The target was a histidine phosphatase family protein from a Gammaproteobacteria bacterium, with this sequence: MHKKKIILIRHGEAASTWDGDDRDPGLSKKGVDQAKSINDFTKSIFSKGYDFISSPKKRAIETLSYASEGIDVDFDINESFVEIPAEDIDSDIRFEWLKDISTRKIETLPDDIKNWRERIITETLGLKNNSIIFCHFMVINVLVGYAIKKDRLLHFYPDNASITEIEVENEKISVISMKDVEKTIINV

Its site combined loops, helices and one strand residue, with charged groups beside a hydrophobic patch. The starting binder was a nanobody, numbered here sequentially: QVQLQESGGGLVQAGGSLRLSCAVSGSSVSRLIMDWYRQAPGKQRELVASLDPIDNTYYADSVKGRFTITRDNAKNTVYLQMNSLKPEDTAVYYCHAKNGFNIFGSRDSDYWGQGTQVTVSS

This is the structural model for those sequences.
């Protein structure tokens, strides 16, 4: 099978969810600036003929929109690349819940979280062309974790608008580069 | 409101050791990504070491093998053990923190200490 290069973009900073009841906020003003900061990179990726894909979340779609200002990009929305399902977790316990599920062995996770993870991996392995995917923190961790063969979800802390590059070949995923705004941390 | 207080800087001869401390108040250090940055005169501030809530570490190539970042949850303190110091390690060292589990990517604050001077004489 052909090698496919996959670029993973974490969305820019989301508008504050504490301001209201919006369960799908768009970008903050800072998030818009972050998305615009990768415009030159995104134009380069477009000129190389990459497929453009976004999570259905407003913050991911808006990141794609601002990052691609000045090009007329046709993109697909793909439900498989949504963030870890945590919408129903009470805000009072969400931090401890995320810490627990992020650091437990994957085999011990609830079925809905395991199915979410498997969809991300399966969808990524099945991509036909070089692709750039605007997505989320834990989505990127799923794919990096699969590539480095770790049995936990959380491996590093990709920053808003960070760029992670992976390669798909023969049902395997390899990490090519892990670039964030300031640092990359991998527990090897 | 997280507050960071560095200590342990000073003058040391090349080849010597120092341990920097960063006392954290206003949050548990176990919830934070804790970093050490340094800034030499006329240079940009650079990341030296980082420790996240799941005990992953990062070290800049220039300090790898000589510096060690650790955390003491009971004292709510992060340390930078600096061994085999070189004159080029001379800088103001800053403790830095941000929330470790801002997974949904909403607005978050980062926090800086005031800095502590490390001077390595040849």
């Amino acid at each position: 099978m052909h090698k496919k290069k996959i670029i993973l973009i974490r969305h820019g900073e989301a508008a504050s969810t504490w301001d209201g009841d919006d369960r799908d906020p768009g970008l903050s003003k800072k998030g818009v600036d972050q998305a615009k900061s990768i415009n030159d990179f995104t134009k380069s990726i477009f000129s190389k003929g990459y497929d453009f894909i976004s999570s259905p979340k407003k913050r991911a779609i808006e990141t794609l929109s601002y990052a691609s200002e000045g090009i007329d990009v046709d993109f697909d929305i793909n439900e498989s690349f949504v963030e870890i399902p945590a919408e129903d977790i009470d805000s009072d316990i969400r931090f401890e819940w995320l810490k627990d599920i992020s650091t437990r062995k994957i085999e011990t996770l609830p079925d809905d979280i395991k199915n979410w993870r498997e969809r991300i991996i399966t969808e990524t392995l099945g991509l036909k062309n070089n692709s750039i995917i605007f997505c989320h923190f834990m989505v990127i961790n799923v794919l990096v974790g699969y590539a480095i063969k770790k049995d936990r979800l959380l491996h590093f802390y990709p920053d808003n608008a960070s760029i992670t590059e992976i390669e798909v070949e023969n049902e395997k995923i390899s990490v090519i580069s892990m670039k964030d705004v300031e640092k990359t941390i991998i527990n090897v | 409101q997280v507050q960071l207080q560095e200590s342990g800087g000073g003058l040391v001869q090349a080849g010597g050791s120092l341990r920097l401390s960063c006392a954290v108040s206003g949050s548990s250090v176990s919830r934070l990504i804790m970093d050490w940055y340094r800034q030499a005169p006329g240079k940009q501030r650079e990341l030296v070491a980082s420790l996240d809530p799941i005990d992953n570490t990062y070290y800049a190539d220039s300090v790898k093998g000589r510096f060690t970042i650790t955390r003491d949850n009971a004292k709510n303190t992060v340390y930078l053990q600096m061994n085999s110091l070189k004159p080029e390690d001379t800088a103001v060292y800053y403790c830095h923190a941000k929330n470790g589990f801002n997974i949904f990517g909403s607005r978050d604050s980062d926090y800086w200490g005031q800095g502590t001077q490390v001077t390595v004489s040849s």

All structures and outcomes were computed predictions, untested by experiment.

At the start, the binder's CDR3 set F101 against target F95, K99 and L154, and I103 against target E83, L98, F137 and M138, while its backbone hydrogen-bonded to target R10 and A14. Binder I33, D52 and P53 gathered around target Y157. Each trial made replacements in the incumbent, the best binder so far.

In trial 1, the N56S/N102Y variant fell far short of the incumbent in predicted binding. Binder N56 had hydrogen-bonded to the target's H155 backbone and touched I185, while the N102 backbone had bonded to target R10. The variant could not be placed reliably, leaving the cause unresolved.

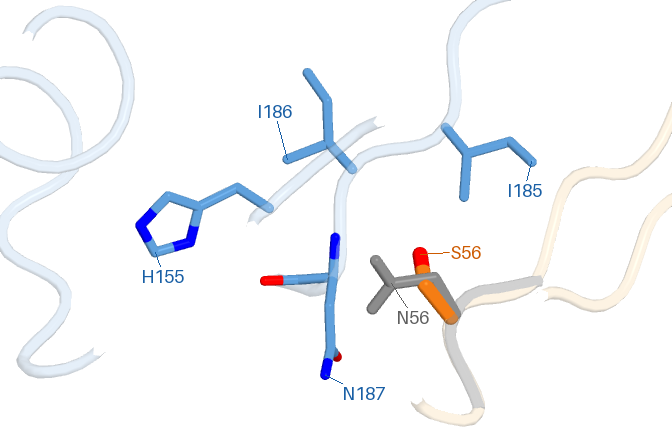
N56S overlaid on the earlier pose near target H155 and I185, with the old side chain gray, the new orange and target residues blue. Only one of the repeated predictions is pictured each time, with dashes for its possible hydrogen bonds; the text counts only contacts that most of the models share.

In trial 2, N102F and I103K produced looser predicted binding than the incumbent's. The pose shifted and both positions lost their backbone bonds to target R10. F102 lay against target F95, L98 and K99, while K103 bonded to the target's A14 backbone. Lysine's charge probably suited the hydrophobic patch poorly, though its effect was not isolated.

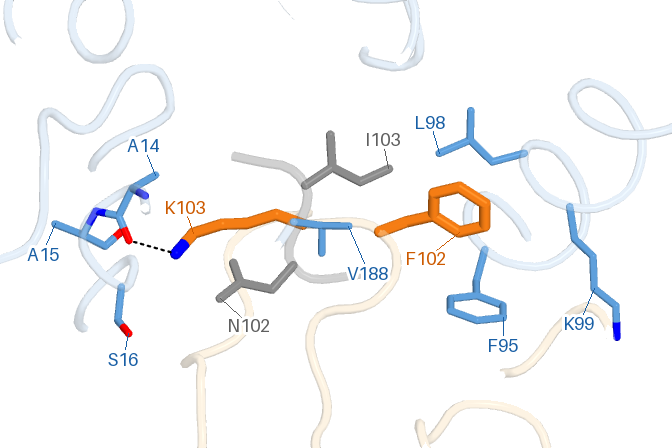
N102F and I103K near target A14, F95, L98 and K99, with the old binder overlaid on the new pose.

In trial 3, D35S, G100L and S106G made the binder bind about the same in the model. S35 lacked the salt bridge to target K183, L100 pressed more firmly on target Y157, and position 106 stayed peripheral. The pose shifted, costing the binder's I103 and G105 their backbone bonds. Gains and losses may have cancelled.

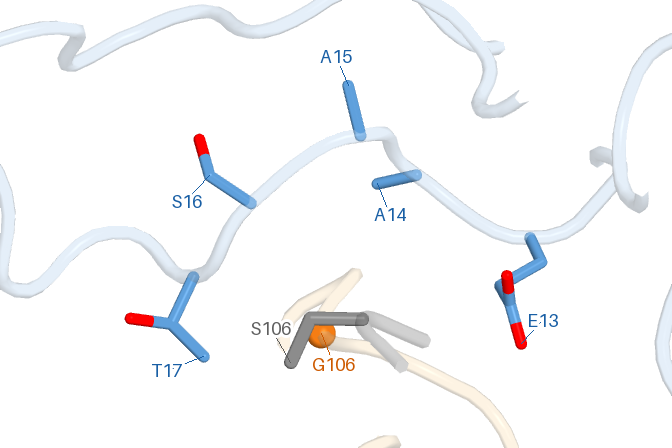
S106G beside target E13, A14 and S16.

With T57I and I103T in place in trial 4, the target was predicted to be engaged about as well as by the incumbent. Position 57 lost only a glancing contact. T103 kept target E83, F137 and M138 but gave up L98 and R10, suggesting that a smaller branched residue could partly fill isoleucine's place.

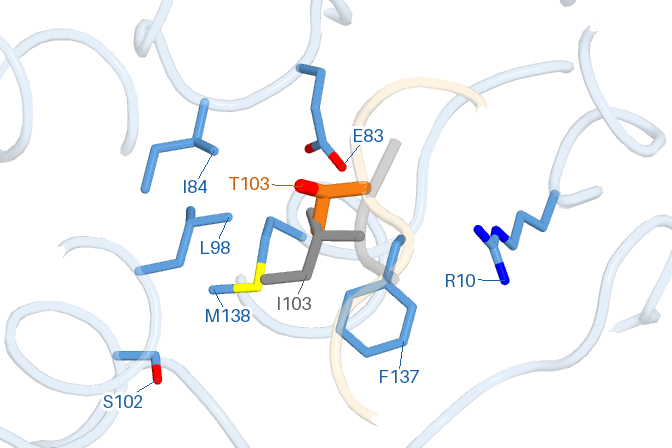
I103T among target E83, L98, F137 and M138.

With D52F, G105V and D108R introduced in trial 5, predicted affinity fell sharply. Binder D52 had rested on target Y157, G105 had bonded backbone to backbone with target A14, and D108 had grazed target E13. No dependable pose emerged; added bulk may have crowded the interface.

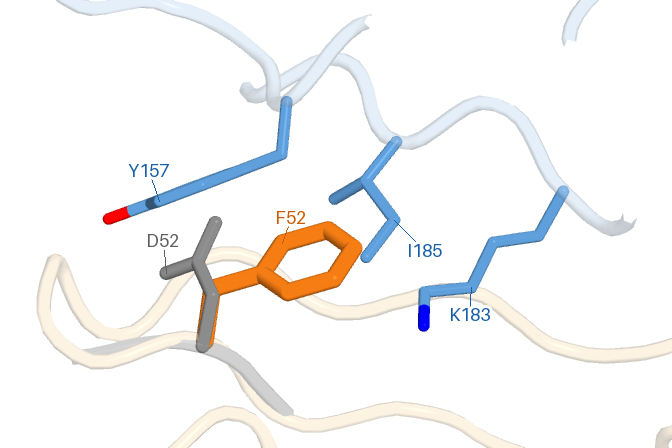
D52F overlaid on the earlier pose near target Y157, K183 and I185.

In trial 6, the I54V/Y58R/F104K variant greatly underperformed the incumbent in modelled binding. Binder I54 had contacted target T103 and L154, Y58 had brushed target T184, and F104 had lain against target E83 and A86. Without a reliable new pose, contacts could not explain the drop.

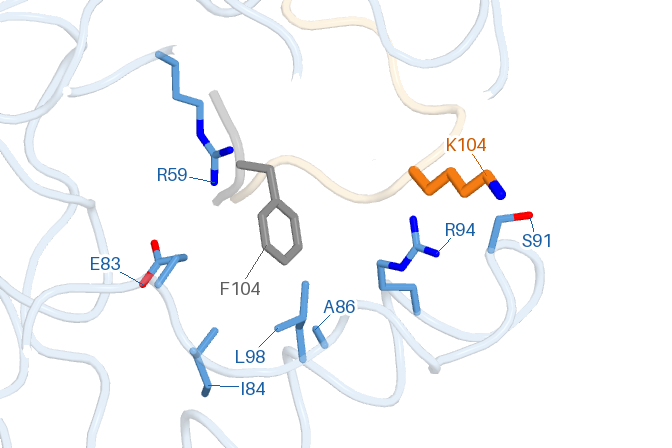
F104K overlaid on the earlier pose near target E83, A86 and R94.

In trial 7, D52W, I103V and G105V produced far looser predicted binding, with no trustworthy pose. I103V trimmed a side chain that had reached the hydrophobic patch. Since threonine had been tolerated there, suspicion fell more on the aromatic at 52 and valine at 105, features shared with trial 5.

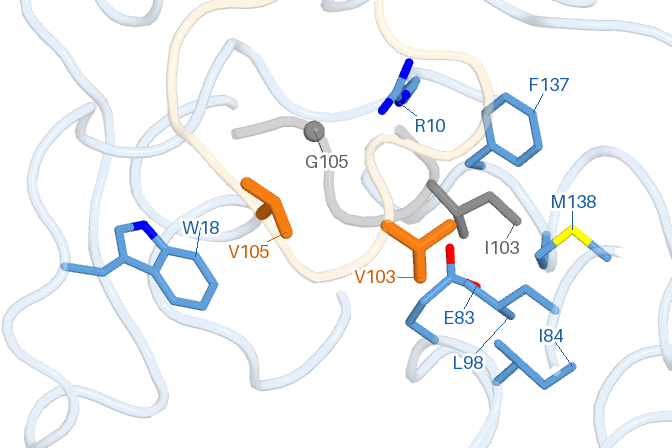
I103V and G105V with target R10, W18, F137 and M138.

In trial 8, G100N and F104L made the binder bind worse in the prediction. N100 gained hydrogen bonds to target R10 and the P158 backbone, and L104 exchanged target E83 for R94. Binder D108 also paired with R10, but N102 and I103 lost their backbone bonds to it, a rearrangement that may have seated the loop less well.

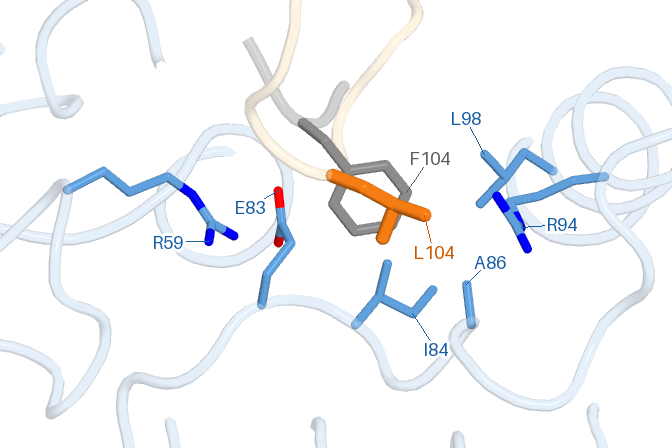
F104L near target E83, A86 and R94.

With S50G and R107K in place in trial 9, the modelled target was engaged about as well as by the incumbent. G50 lost contact with target K183, and K107 only skimmed target E13, where arginine had rested. Neither original contact appeared essential.

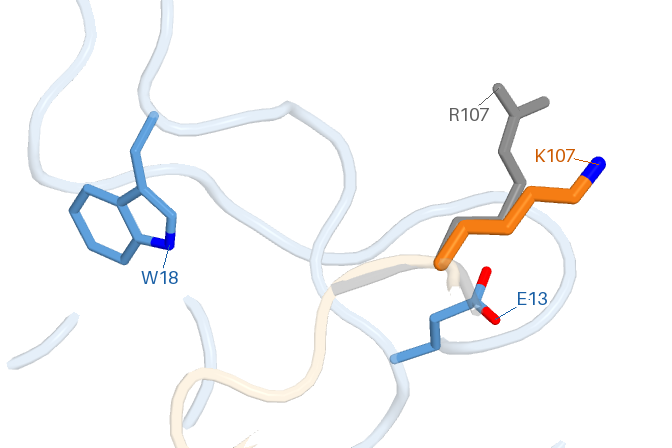
R107K near target E13 and W18.

With I54T and F104W introduced in trial 10, predicted affinity rose, and this variant became the incumbent. T54 kept target T103 but released L154. W104 retained target E83 and A86 and reached R94, where its broader ring may have helped. The salt bridge from binder R31 to target E96 disappeared, so it seemed dispensable.

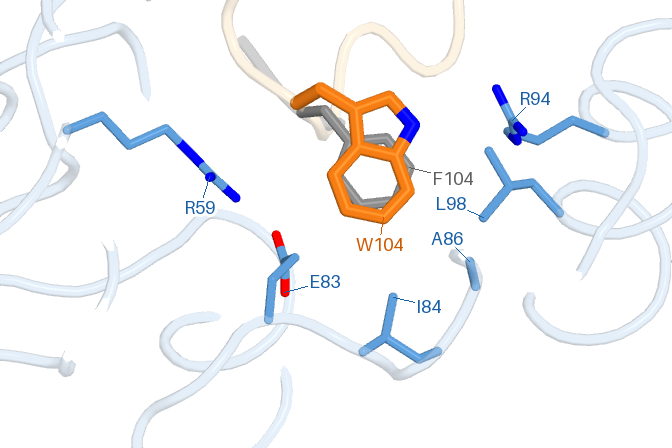
F104W beside target E83, A86 and R94.

In trial 11, the N56D/W104G/D110N variant outperformed the incumbent in predicted binding and was carried forward. D56 traded contacts with target I185 and N187 for a salt bridge to R152. G104 surrendered tryptophan's packing, and position 110 still had no steady contact. Elsewhere, binder F101, S106 and D108 gained contacts with target S102, A14 and E13, respectively. The charge pair, a more flexible CDR3, or both could have outweighed the lost ring.

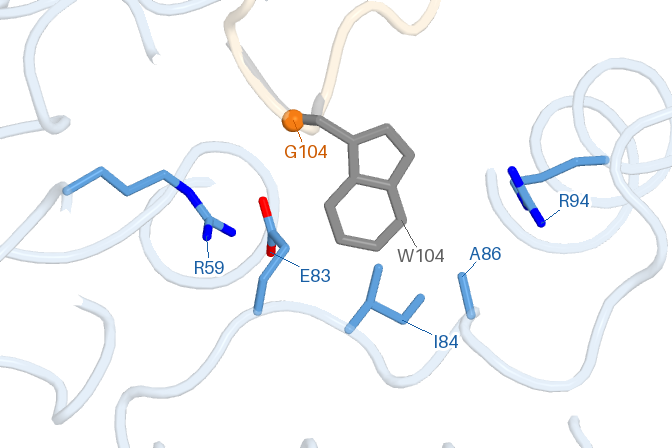
W104G near target R59, E83, A86 and R94.

In trial 12, D52L, S106T and R107Q produced much looser computed binding than the incumbent's. L52 touched target Y157 and I185 but could not make aspartate's hydrogen bond to Y157. T106 still met target A14, and position 107 remained marginal, making the lost bond the likeliest explanation.

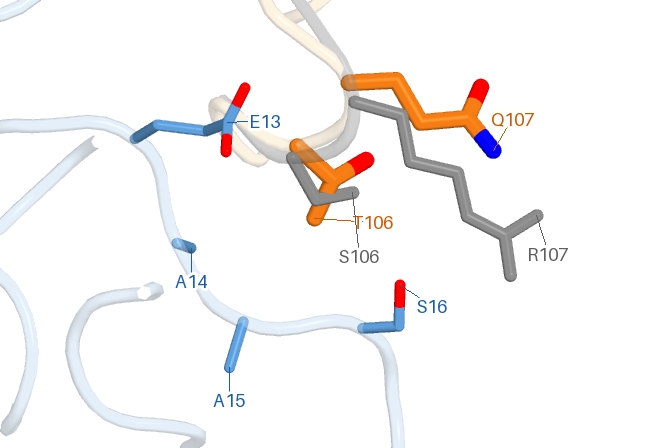
S106T and R107Q beside target E13, A14 and S16.

In trial 13, R31F and T57S made the binder bind far worse in the model. F31 spread from target F95 onto E96 and K99, while S57 lost a faint contact with target T184. Binder P53 lost both its contact with F95 and its backbone bond to K99, suggesting that the new ring displaced a useful neighbour.

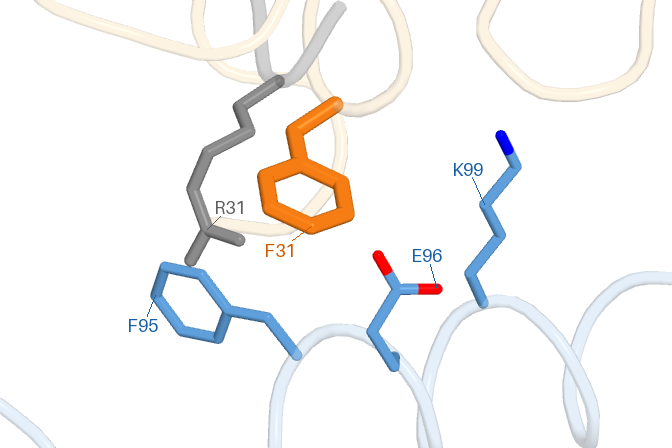
R31F beside target F95, E96 and K99.

With T57N, Y59L and G105L in place in trial 14, predicted engagement was worse than the incumbent's. Neither N57 nor L59 made steady contact. L105 reached target R94 but lost glycine's backbone bond to target A14, and binder S106 left A14 too. A side chain at 105 may have pushed this stretch away.

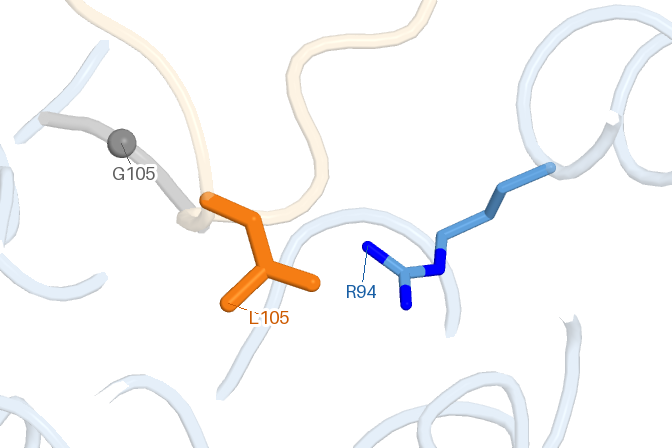
G105L near target R94, with the old binder overlaid on the new pose.

With I33V and N102D introduced in trial 15, predicted affinity rose, and both replacements were kept. V33 still touched target Y157, and D102 preserved the backbone bond to target R10. Binder K98 newly met Y157 and bonded to its backbone. Valine may have made room for K98, and aspartate may have complemented R10's charge, though no salt bridge to R10 appeared.

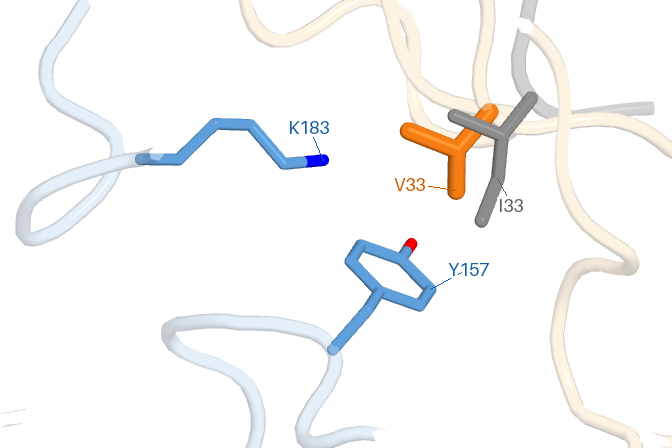
I33V near target Y157 and K183.

In trial 16, the D56E/G105N variant underperformed the incumbent in predicted binding. E56 kept the salt bridge to target R152, and binder D102 gained one to target R10. N105, however, lost the bond to target A14 and found no steady partner, which pointed to the loss of glycine as the more probable cost.

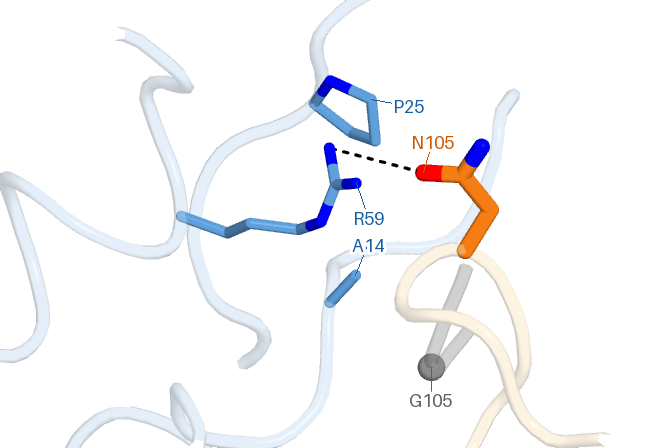
G105N near target A14, P25 and R59, with the old binder overlaid on the new pose.

The best design came from trial 15. It carried I33V, I54T, N56D, N102D, F104G and D110N relative to the start and was predicted to bind far better, through a confidently modelled interface: QVQLQESGGGLVQAGGSLRLSCAVSGSSVSRLVMDWYRQAPGKQRELVASLDPTDDTYYADSVKGRFTITRDNAKNTVYLQMNSLKPEDTAVYYCHAKNGFDIGGSRDSNYWGQGTQVTVSS

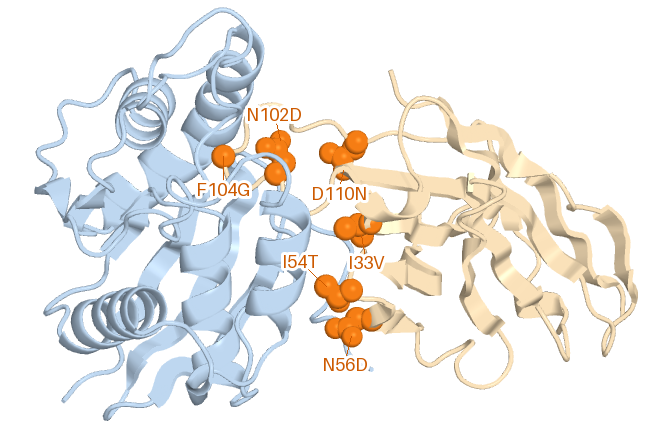
The final complex, with the target pale blue, the binder pale orange and side chains differing from the start as orange spheres.

Because replacements always came in groups, preferences at single positions remained inferences. The predictions favored hydrophobic binder residues at 101 and 103, covering target F95, L98, F137 and L154, with the CDR3 backbone bonded to target R10 and A14. Binder D108 and S109 added hydrogen bonds around target K30. Around target Y157, they favored a compact V33, a hydrogen-bonding D52, and K98 paired with target D159. Aspartate appeared to suit binder positions 56 and 102, near target R152 and R10. Position 104 followed no simple size rule, since both tryptophan and glycine featured in improvements.

The predictions also favored glycine at binder position 105. Every variant replacing it fared worse, although losing its A14 bond was tolerated in trials 3 and 4, so its small size or flexibility may have mattered more. The other changes to avoid, on this evidence, were bulky hydrophobic residues at 52, aromatics at 102, phenylalanine at 31 and lysine at 103.